Designing a minibinder for a DinB-like protein

The target is a DinB-like domain-containing protein from Chloroflexota.

Target sequence: MNALEVLKYGHLTVLGTVEAVPEHLWDEPDVCGVWPSKGVIAHLASFELAFVDVLIECAGGGPTPYLDAFRAGGSFNDDEVARRLALPPAEVIREYTEAHEHSMDLAREVPRGRWSEPGTLPWYGMEYSLDDLVVYQYYGHKREHTAQIAAFLDRVARGVTVDGTAGRATSQG

Starting binder: MNEEFFPSEDELKFVEGYRIAKKIYLSLKKNGVPNSRKKLREIMYKVEEEDPDLFKFVDAQELINIAIEMFD

Backbone model:
Amino acid sequence: MNALEVLKYGHLTVLGTVEAVPEHLWDEPDVCGVWPSKGVIAHLASFELAFVDVLIECAGGGPTPYLDAFRAGGSFNDDEVARRLALPPAEVIREYTEAHEHSMDLAREVPRGRWSEPGTLPWYGMEYSLDDLVVYQYYGHKREHTAQIAAFLDRVARGVTVDGTAGRATSQG
Amino acid sequence: MNEEFFPSEDELKFVEGYRIAKKIYLSLKKNGVPNSRKKLREIMYKVEEEDPDLFKFVDAQELINIAIEMFD
């Protein structure tokens, strides 16, 4: 089982996207729904923290506050983004990166057979295993959200206005 | 924003496609089938022909490579 390589590829996709965002565009709205690019990265950071907690719980440990909040449901995505929107982009990126490195350290300790053991993610269903989560949330999920940022940057490069109000979305010039 | 507690329909199809590749590859390896990577690719491309919706987000070649990476 080489889940570490799949986690690494997802992370490299996020890093490549982060490096592409110009400093002045991090707060431009409507990259994913109403979220700016900084909100998208904050969302990914909150999911990295929840993944760290999944790995802690699978090892019989705790506390797991991000996983607890994630499982409590409701407004986790919007709340975790809102908590971070006032931070500079560098701090959001650092939180994401540190959480990812922590997850890699914990993932190295997961016994080989544990990755494919079903029933480790009962909130998703008893048939799912840690490798399914790695593929679904941390590889596929990161690719979907980084694609949203890439699409936004492409619109900016093609001259769609970045001012955000209806009266300002006209020709470029 | 379809990511709160439930995967989007596309994310579910992505995971389903991966799980199909995983089950096939593990069966090929358990049974000692020679050239199991090549055989996995052959089977998965037939799956793609029969149900292309499984692969609209991430194509069969990428899911095959993920399953091989996970279980080699």
């Amino acid at each position: 089982m080489n889940a570490l390589e799949v986690l690494k590829y997802g992370h490299l996709t996020v890093l490549g996207t982060v490096e592409a965002v110009p400093e002045h565009l991090w707060d431009e709205p409507d990259v994913c729904g109403v979220w700016p690019s900084k909100g998208v990265i904050a969302h990914l950071a909150s999911f990295e923290l929840a993944f760290v907690d999944v790995l802690i719980e699978c090892a019989g440990g705790g506390p797991t506050p991000y996983l607890d909040a994630f499982r409590a449901g409701g407004s986790f995505n919007d709340d975790e983004v809102a908590r971070r929107l006032a931070l500079p982009p560098a701090e959001v990126i650092r939180e994401y990166t540190e959480a990812h490195e922590h997850s890699m350290d914990l993932a190295r300790e997961v016994p080989r057979g544990r990755w494919s053991e079903p029933g480790t993610l009962p909130w998703y269903g008893m048939e799912y295993s840690l490798d399914d989560l790695v593929v679904y949330q941390y590889y596929g999920h990161k690719r979907e959200h980084t694609a949203q940022i890439a699409a936004f940057l492409d619109r900016v490069a093609r001259g769609v206005t970045v001012d955000g109000t209806a009266g300002r979305a006209t020709s470029q010039g | 924003m379809n990511e709160e507690f439930f995967p989007s329909e596309d994310e579910l199809k992505f995971v389903e496609g991966y799980r199909i590749a995983k089950k096939i590859y593990l069966s090929l390896k358990k049974n000692g089938v020679p050239n199991s990577r090549k055989k996995l690719r052959e089977i998965m491309y037939k799956v793609e022909e029969e149900d292309p919706d499984l692969f609209k987000f991430v194509d069969a070649q990428e899911l095959i490579n993920i399953a091989i990476e996970m279980f080699d």

All structures and binding outcomes here are computed predictions, and none has been measured experimentally.

In the binder's first helix, E11 rests against target Y136, close to the like charge of target E144. How does E11A compare with the starting design, the first reference?

Result: Predicted affinity rises, and this variant becomes the reference. A11 only grazes target E144, so relief of charge repulsion is the likely benefit.

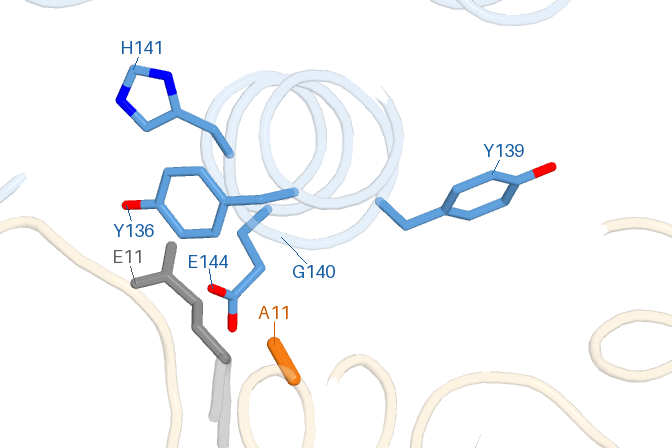
E11A near target Y136 and E144, with the old side chain gray, the new one orange and target residues blue. Only one of the repeated predictions is pictured each time, with dashes for its possible hydrogen bonds; only those that persist from model to model count as bonds in the text.

Binder F5, in the N-terminal loop, now only brushes target N77, while D10 in helix 1 has no steady partner. What does F5Y/D10Q do?

Result: Predicted binding is improved, and both mutations are kept. The pose shifts, with Y5 packing against target F70 and Q10 grazing target E144. Better aromatic packing or one less negative charge could be responsible.

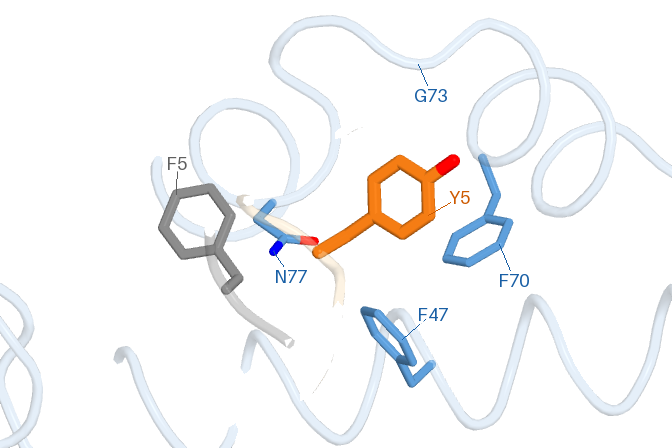
F5Y near target F70 and N77, with the old binder laid onto the new pose.

In the same loop, binder N2 lies against target G73 and S8 hydrogen-bonds to target E144. How does N2Y/S8R fare?

Result: It is a poorer predicted binder and is dropped. The pose moves, Y2 finds no steady partner, and R8 only skims target Y136 and E144. The lost serine hydrogen bond may matter.

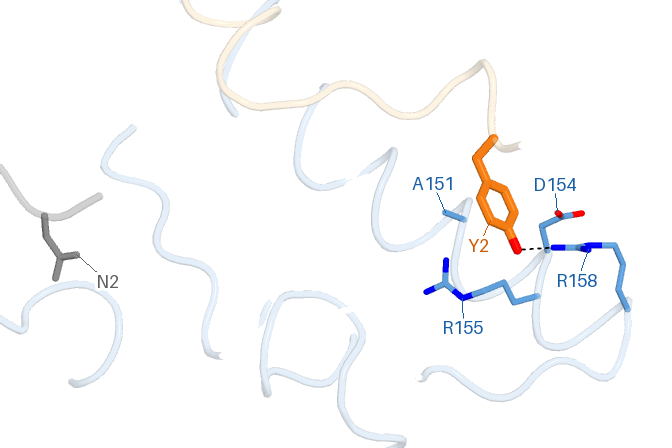
N2Y with target D154, R155 and R158, the old binder laid onto the new pose.

Binder A11 sits against target G140. R19, also in helix 1, forms a salt bridge with target D132, hydrogen-bonds to the backbone of target E127 and leans on target Y128. What follows from A11G/R19K?

Result: Predicted affinity falls sharply, so the reference stands. G11 makes a backbone hydrogen bond to target E144, but K19 loses both of arginine's polar links. That loss may be to blame, as may glycine's tendency to loosen helices.

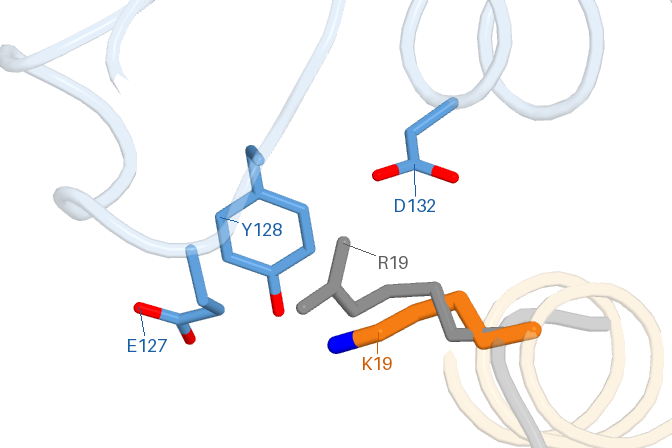
R19K beside target E127, Y128 and D132.

Binder K22, in helix 1, forms salt bridges with target D131 and D132 and a hydrogen bond with target S129. With A11 still against target G140, what does A11F/K22E do?

Result: It is computed to be strongly unfavorable and is discarded. No reliable pose emerges. A bulky ring could crowd position 11, and glutamate could repel the target's aspartates.

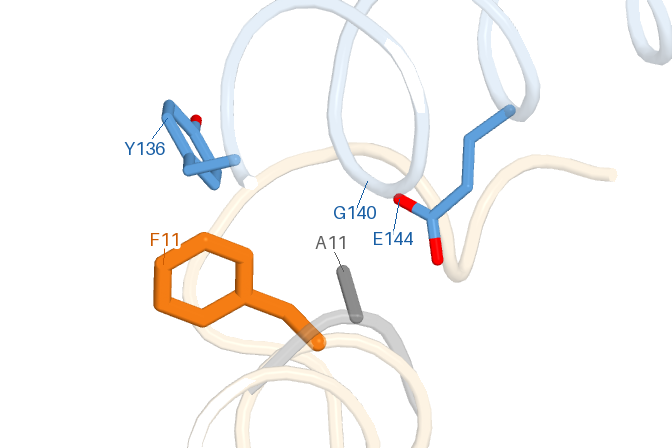
A11F near target Y136, G140 and E144, with the variant laid onto the earlier pose.

In helix 3, binder F71 packs against target M1 and S116. What is the effect of F71H?

Result: Predicted binding is reduced, and F71 stays. H71 makes only glancing contact with target S116 and D131. The smaller, more polar ring probably suits the target's methionine less well.

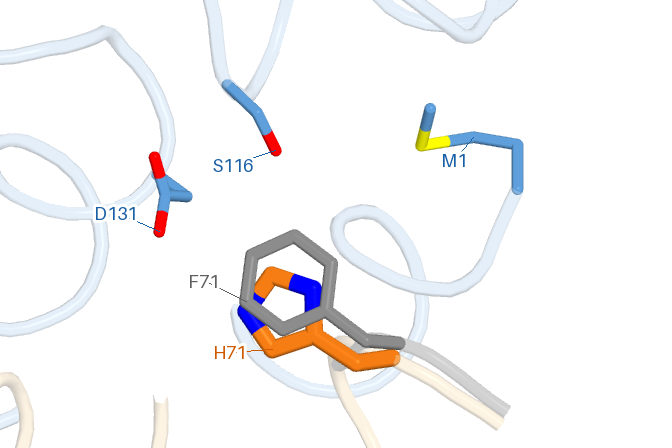
F71H near target M1, S116 and D131.

Binder R19 and K22 both pair with target D132, and K22 also with target D131. How does R19L/K22E compare?

Result: This is a far poorer predicted binder, with no dependable pose, and it is set aside. Replacing two positive charges with a neutral and a negative one probably leaves the acidic patch without a partner.

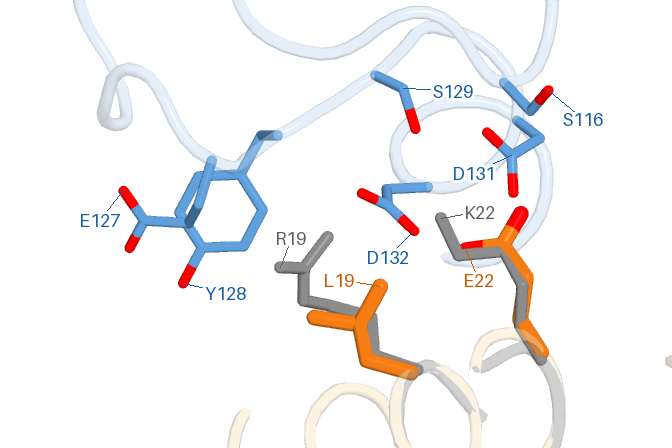
R19L/K22E near target E127, S129, D131 and D132, with the variant laid onto the earlier pose.

Binder F14, in helix 1, lies against target V135 and Y139. What happens with F14W?

Result: Predicted affinity falls, so F14 remains. W14 reaches target Y139, G140 and R143 but leaves V135, and binder A11 loses its contact with target G140. The larger ring seems to disturb the local fit.

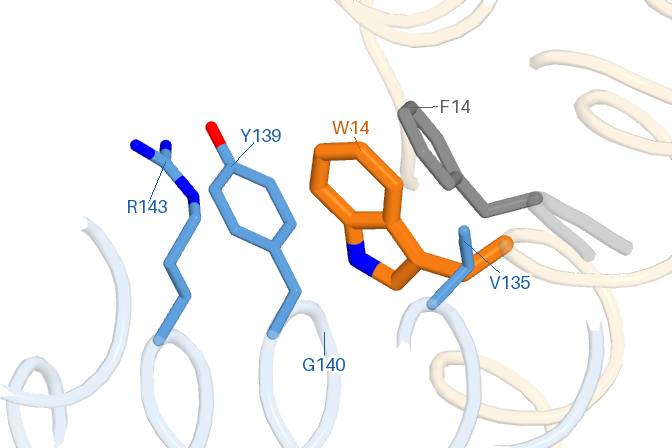
F14W among target V135, Y139, G140 and R143.

Binder K22 links target S129, D131 and D132. What does K22R, which keeps the charge, do?

Result: Predicted binding is greatly reduced, and lysine is retained. The variant has no trustworthy pose, so contacts cannot explain the loss. Positive charge alone appears insufficient, and lysine's compact tip may be what fits.

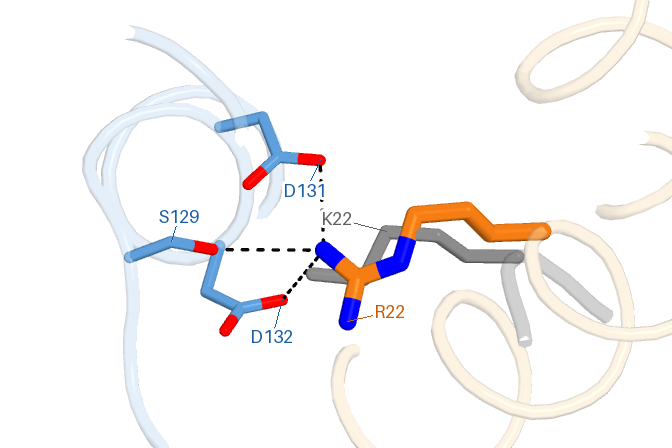
K22R beside target S129, D131 and D132.

Binder M70, in helix 3, nestles among target M1, A3, V6 and D131, with a backbone hydrogen bond to target N2. How does M70N fare?

Result: The mutation is computed to be highly unfavorable and is not kept. N70 loses the backbone bond and merely grazes target N2, A3, V6 and V135. A short polar side chain probably cannot fill this largely hydrophobic site.

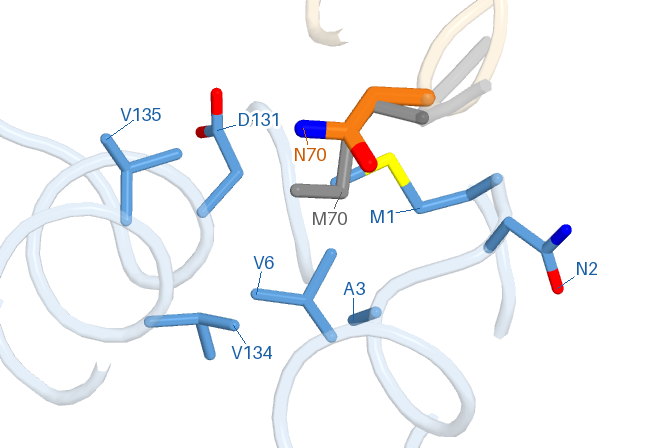
M70N among target M1, N2, A3, V6 and V135.

In the binder's N-terminal loop, E4 makes a backbone hydrogen bond to target N77 and lies near the like charge of target D78, while P7 rests on target Y136. What does E4R/P7S do?

Result: It is a better predicted binder and becomes the reference. R4 hydrogen-bonds to the backbone of target A72, and the S7 backbone bonds to target Y136. Binder M1 and N2 gain hydrogen bonds to target E127, W123 and Y124. Less repulsion and a more adaptable loop may both contribute.

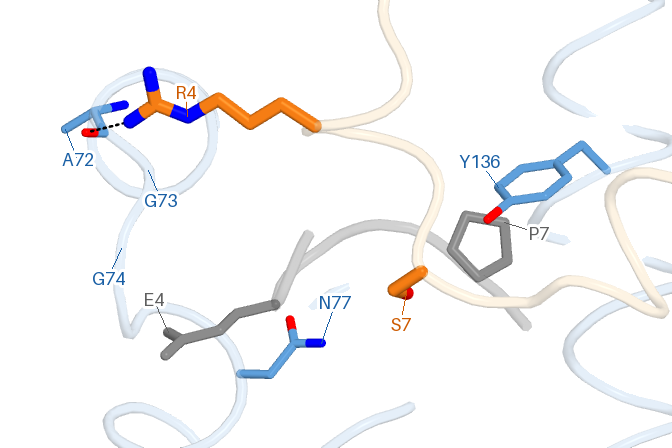
E4R/P7S near target A72, N77 and Y136, with the old binder laid onto the new pose.

Binder M1 now makes a backbone hydrogen bond to target E127, and binder F71 packs against target M1 and S116. What comes of M1Q/F71P?

Result: Predicted affinity falls steeply, and the reference holds. No convincing pose is found. Proline removes the aromatic ring and may distort the end of helix 3, though M1Q could share the blame.

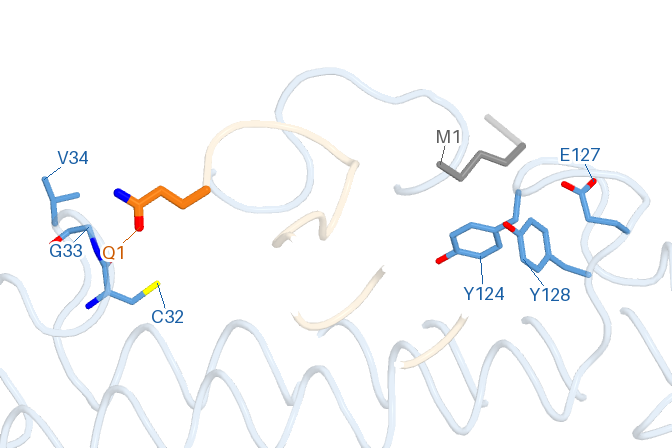
M1Q near target Y124, E127 and Y128, with the variant laid onto the earlier pose.

Binder Q10 grazes target E144. E69, in helix 3, hydrogen-bonds to target N2 but presses against the like-charged target E5. How does Q10R/E69T compare?

Result: Predicted binding is improved, and both mutations carry forward. R10 packs against target E144, while T69 still touches target E5 but gives up the hydrogen bond. Both changes plausibly suit the acidic surface, and neither can be credited alone.

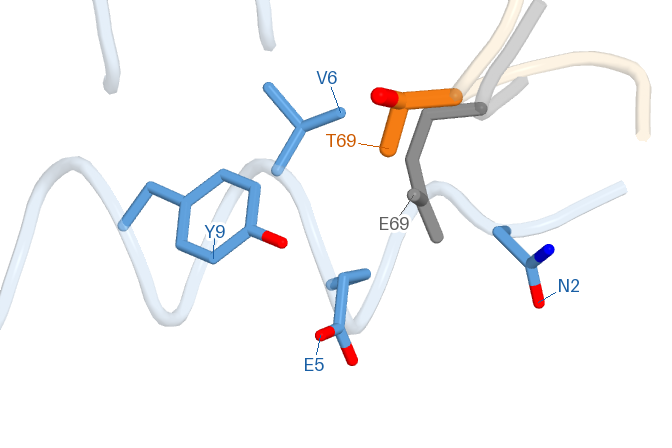
E69T near target N2, E5, V6 and Y9.

Binder R10 now lies against target E144, and F71 against target M1. What does R10Q/F71H do?

Result: It is a much poorer predicted binder and is dropped. The pose shifts, both new residues make only faint contacts, and binder T69 leaves target E5. F71H was computed to be unfavorable alone, and losing arginine may add to the cost.

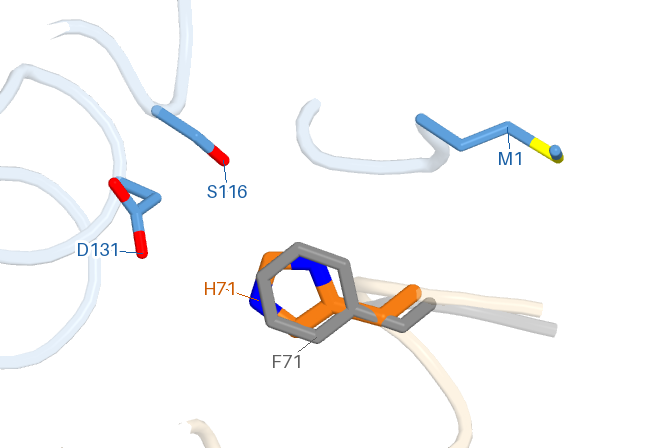
F71H beside target M1, S116 and D131.

Binder M70 still packs against target M1, A3, V6 and D131. What is the effect of M70L?

Result: Predicted affinity falls, so methionine stays. L70 keeps the hydrophobic contacts and the backbone bond to target N2 but no longer reaches target D131. A longer, unbranched chain seems to fit better.

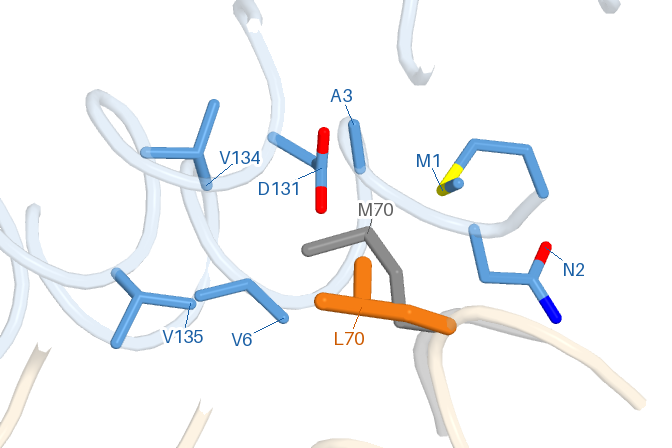
M70L among target M1, A3, V6 and D131.

Binder V15, in helix 1, touches target D132 and Y136, and M70 occupies its site by target A3 and V6. How does V15L/M70L fare?

Result: Predicted binding is essentially unchanged, and the reference is kept. L15 adds contact with target Y128, while L70 packs only against target A3 and V6. Since M70L alone was computed to be unfavorable, V15L appears to compensate.

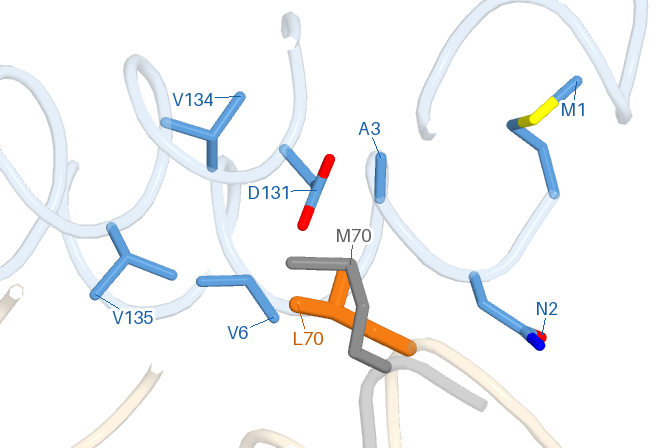
M70L near target A3, V6 and D131.

Binder R4 now just brushes target G74, and S8 hydrogen-bonds to target E144. What happens with R4K/S8H?

Result: The pair is computed to be unfavorable and is not adopted. K4 has no steady partner, and H8 bonds to target Y136 instead of E144. As with N2Y/S8R, losing the serine's bond is a plausible but unisolated cause.

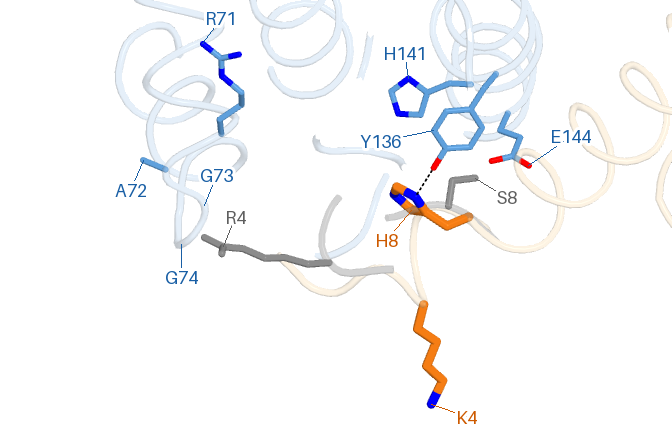
R4K/S8H near target G74, Y136 and E144.

Binder V15 packs against target D132 and Y136, while its neighbor E16 has no steady contact. What does V15Q/E16D do?

Result: Predicted binding is reduced, and the reference stands. Q15 keeps the packing and adds hydrogen bonds to target Y124 and the D132 backbone, while D16 grazes target Y128. These contacts do not explain the loss, though burying a polar group or weakening the helix with aspartate might.

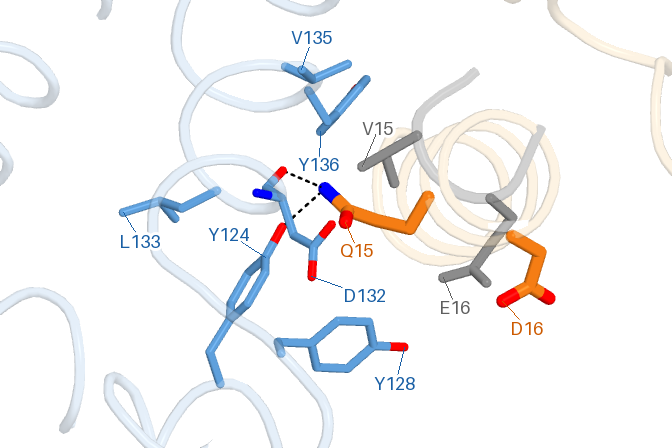
V15Q/E16D near target Y124, Y128, D132 and Y136.

The best design overall is E4R/F5Y/P7S/D10R/E11A/E69T, a far better predicted binder than the start, with a confidently modelled interface.

Final binder: MNERYFSSERALKFVEGYRIAKKIYLSLKKNGVPNSRKKLREIMYKVEEEDPDLFKFVDAQELINIAITMFD

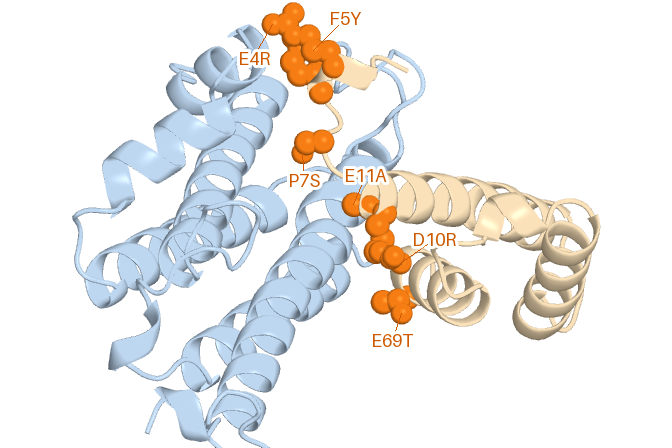
The final complex, with the target pale blue, the binder pale orange and side chains that differ from the start as orange spheres.

The predictions favor a binder that meets this target's acidic residues with well-fitted positive charges. Binder K22 and R19 anchor helix 1 at target D131 and D132, and even charge-preserving substitutions appear costly. Near target E144, the favored arrangement is serine at binder position 8, arginine at 10 and a small alanine at 11. Acidic side chains at binder positions 4, 10, 11 and 69 are best avoided, though only position 11 was changed alone.

For packing, the predictions favor phenylalanine at binder positions 14 and 71, methionine at 70, and valine or perhaps leucine at 15. In the N-terminal loop, Y5 lies against target F70 and S7 bonds to target Y136. Binder Y18, bonded to target D131, and E62, paired with target R143, also support the modelled interface but were never varied. The predictions argue against a larger ring at 14, polar replacements at 70 and 71, and any loss of lysine at 22.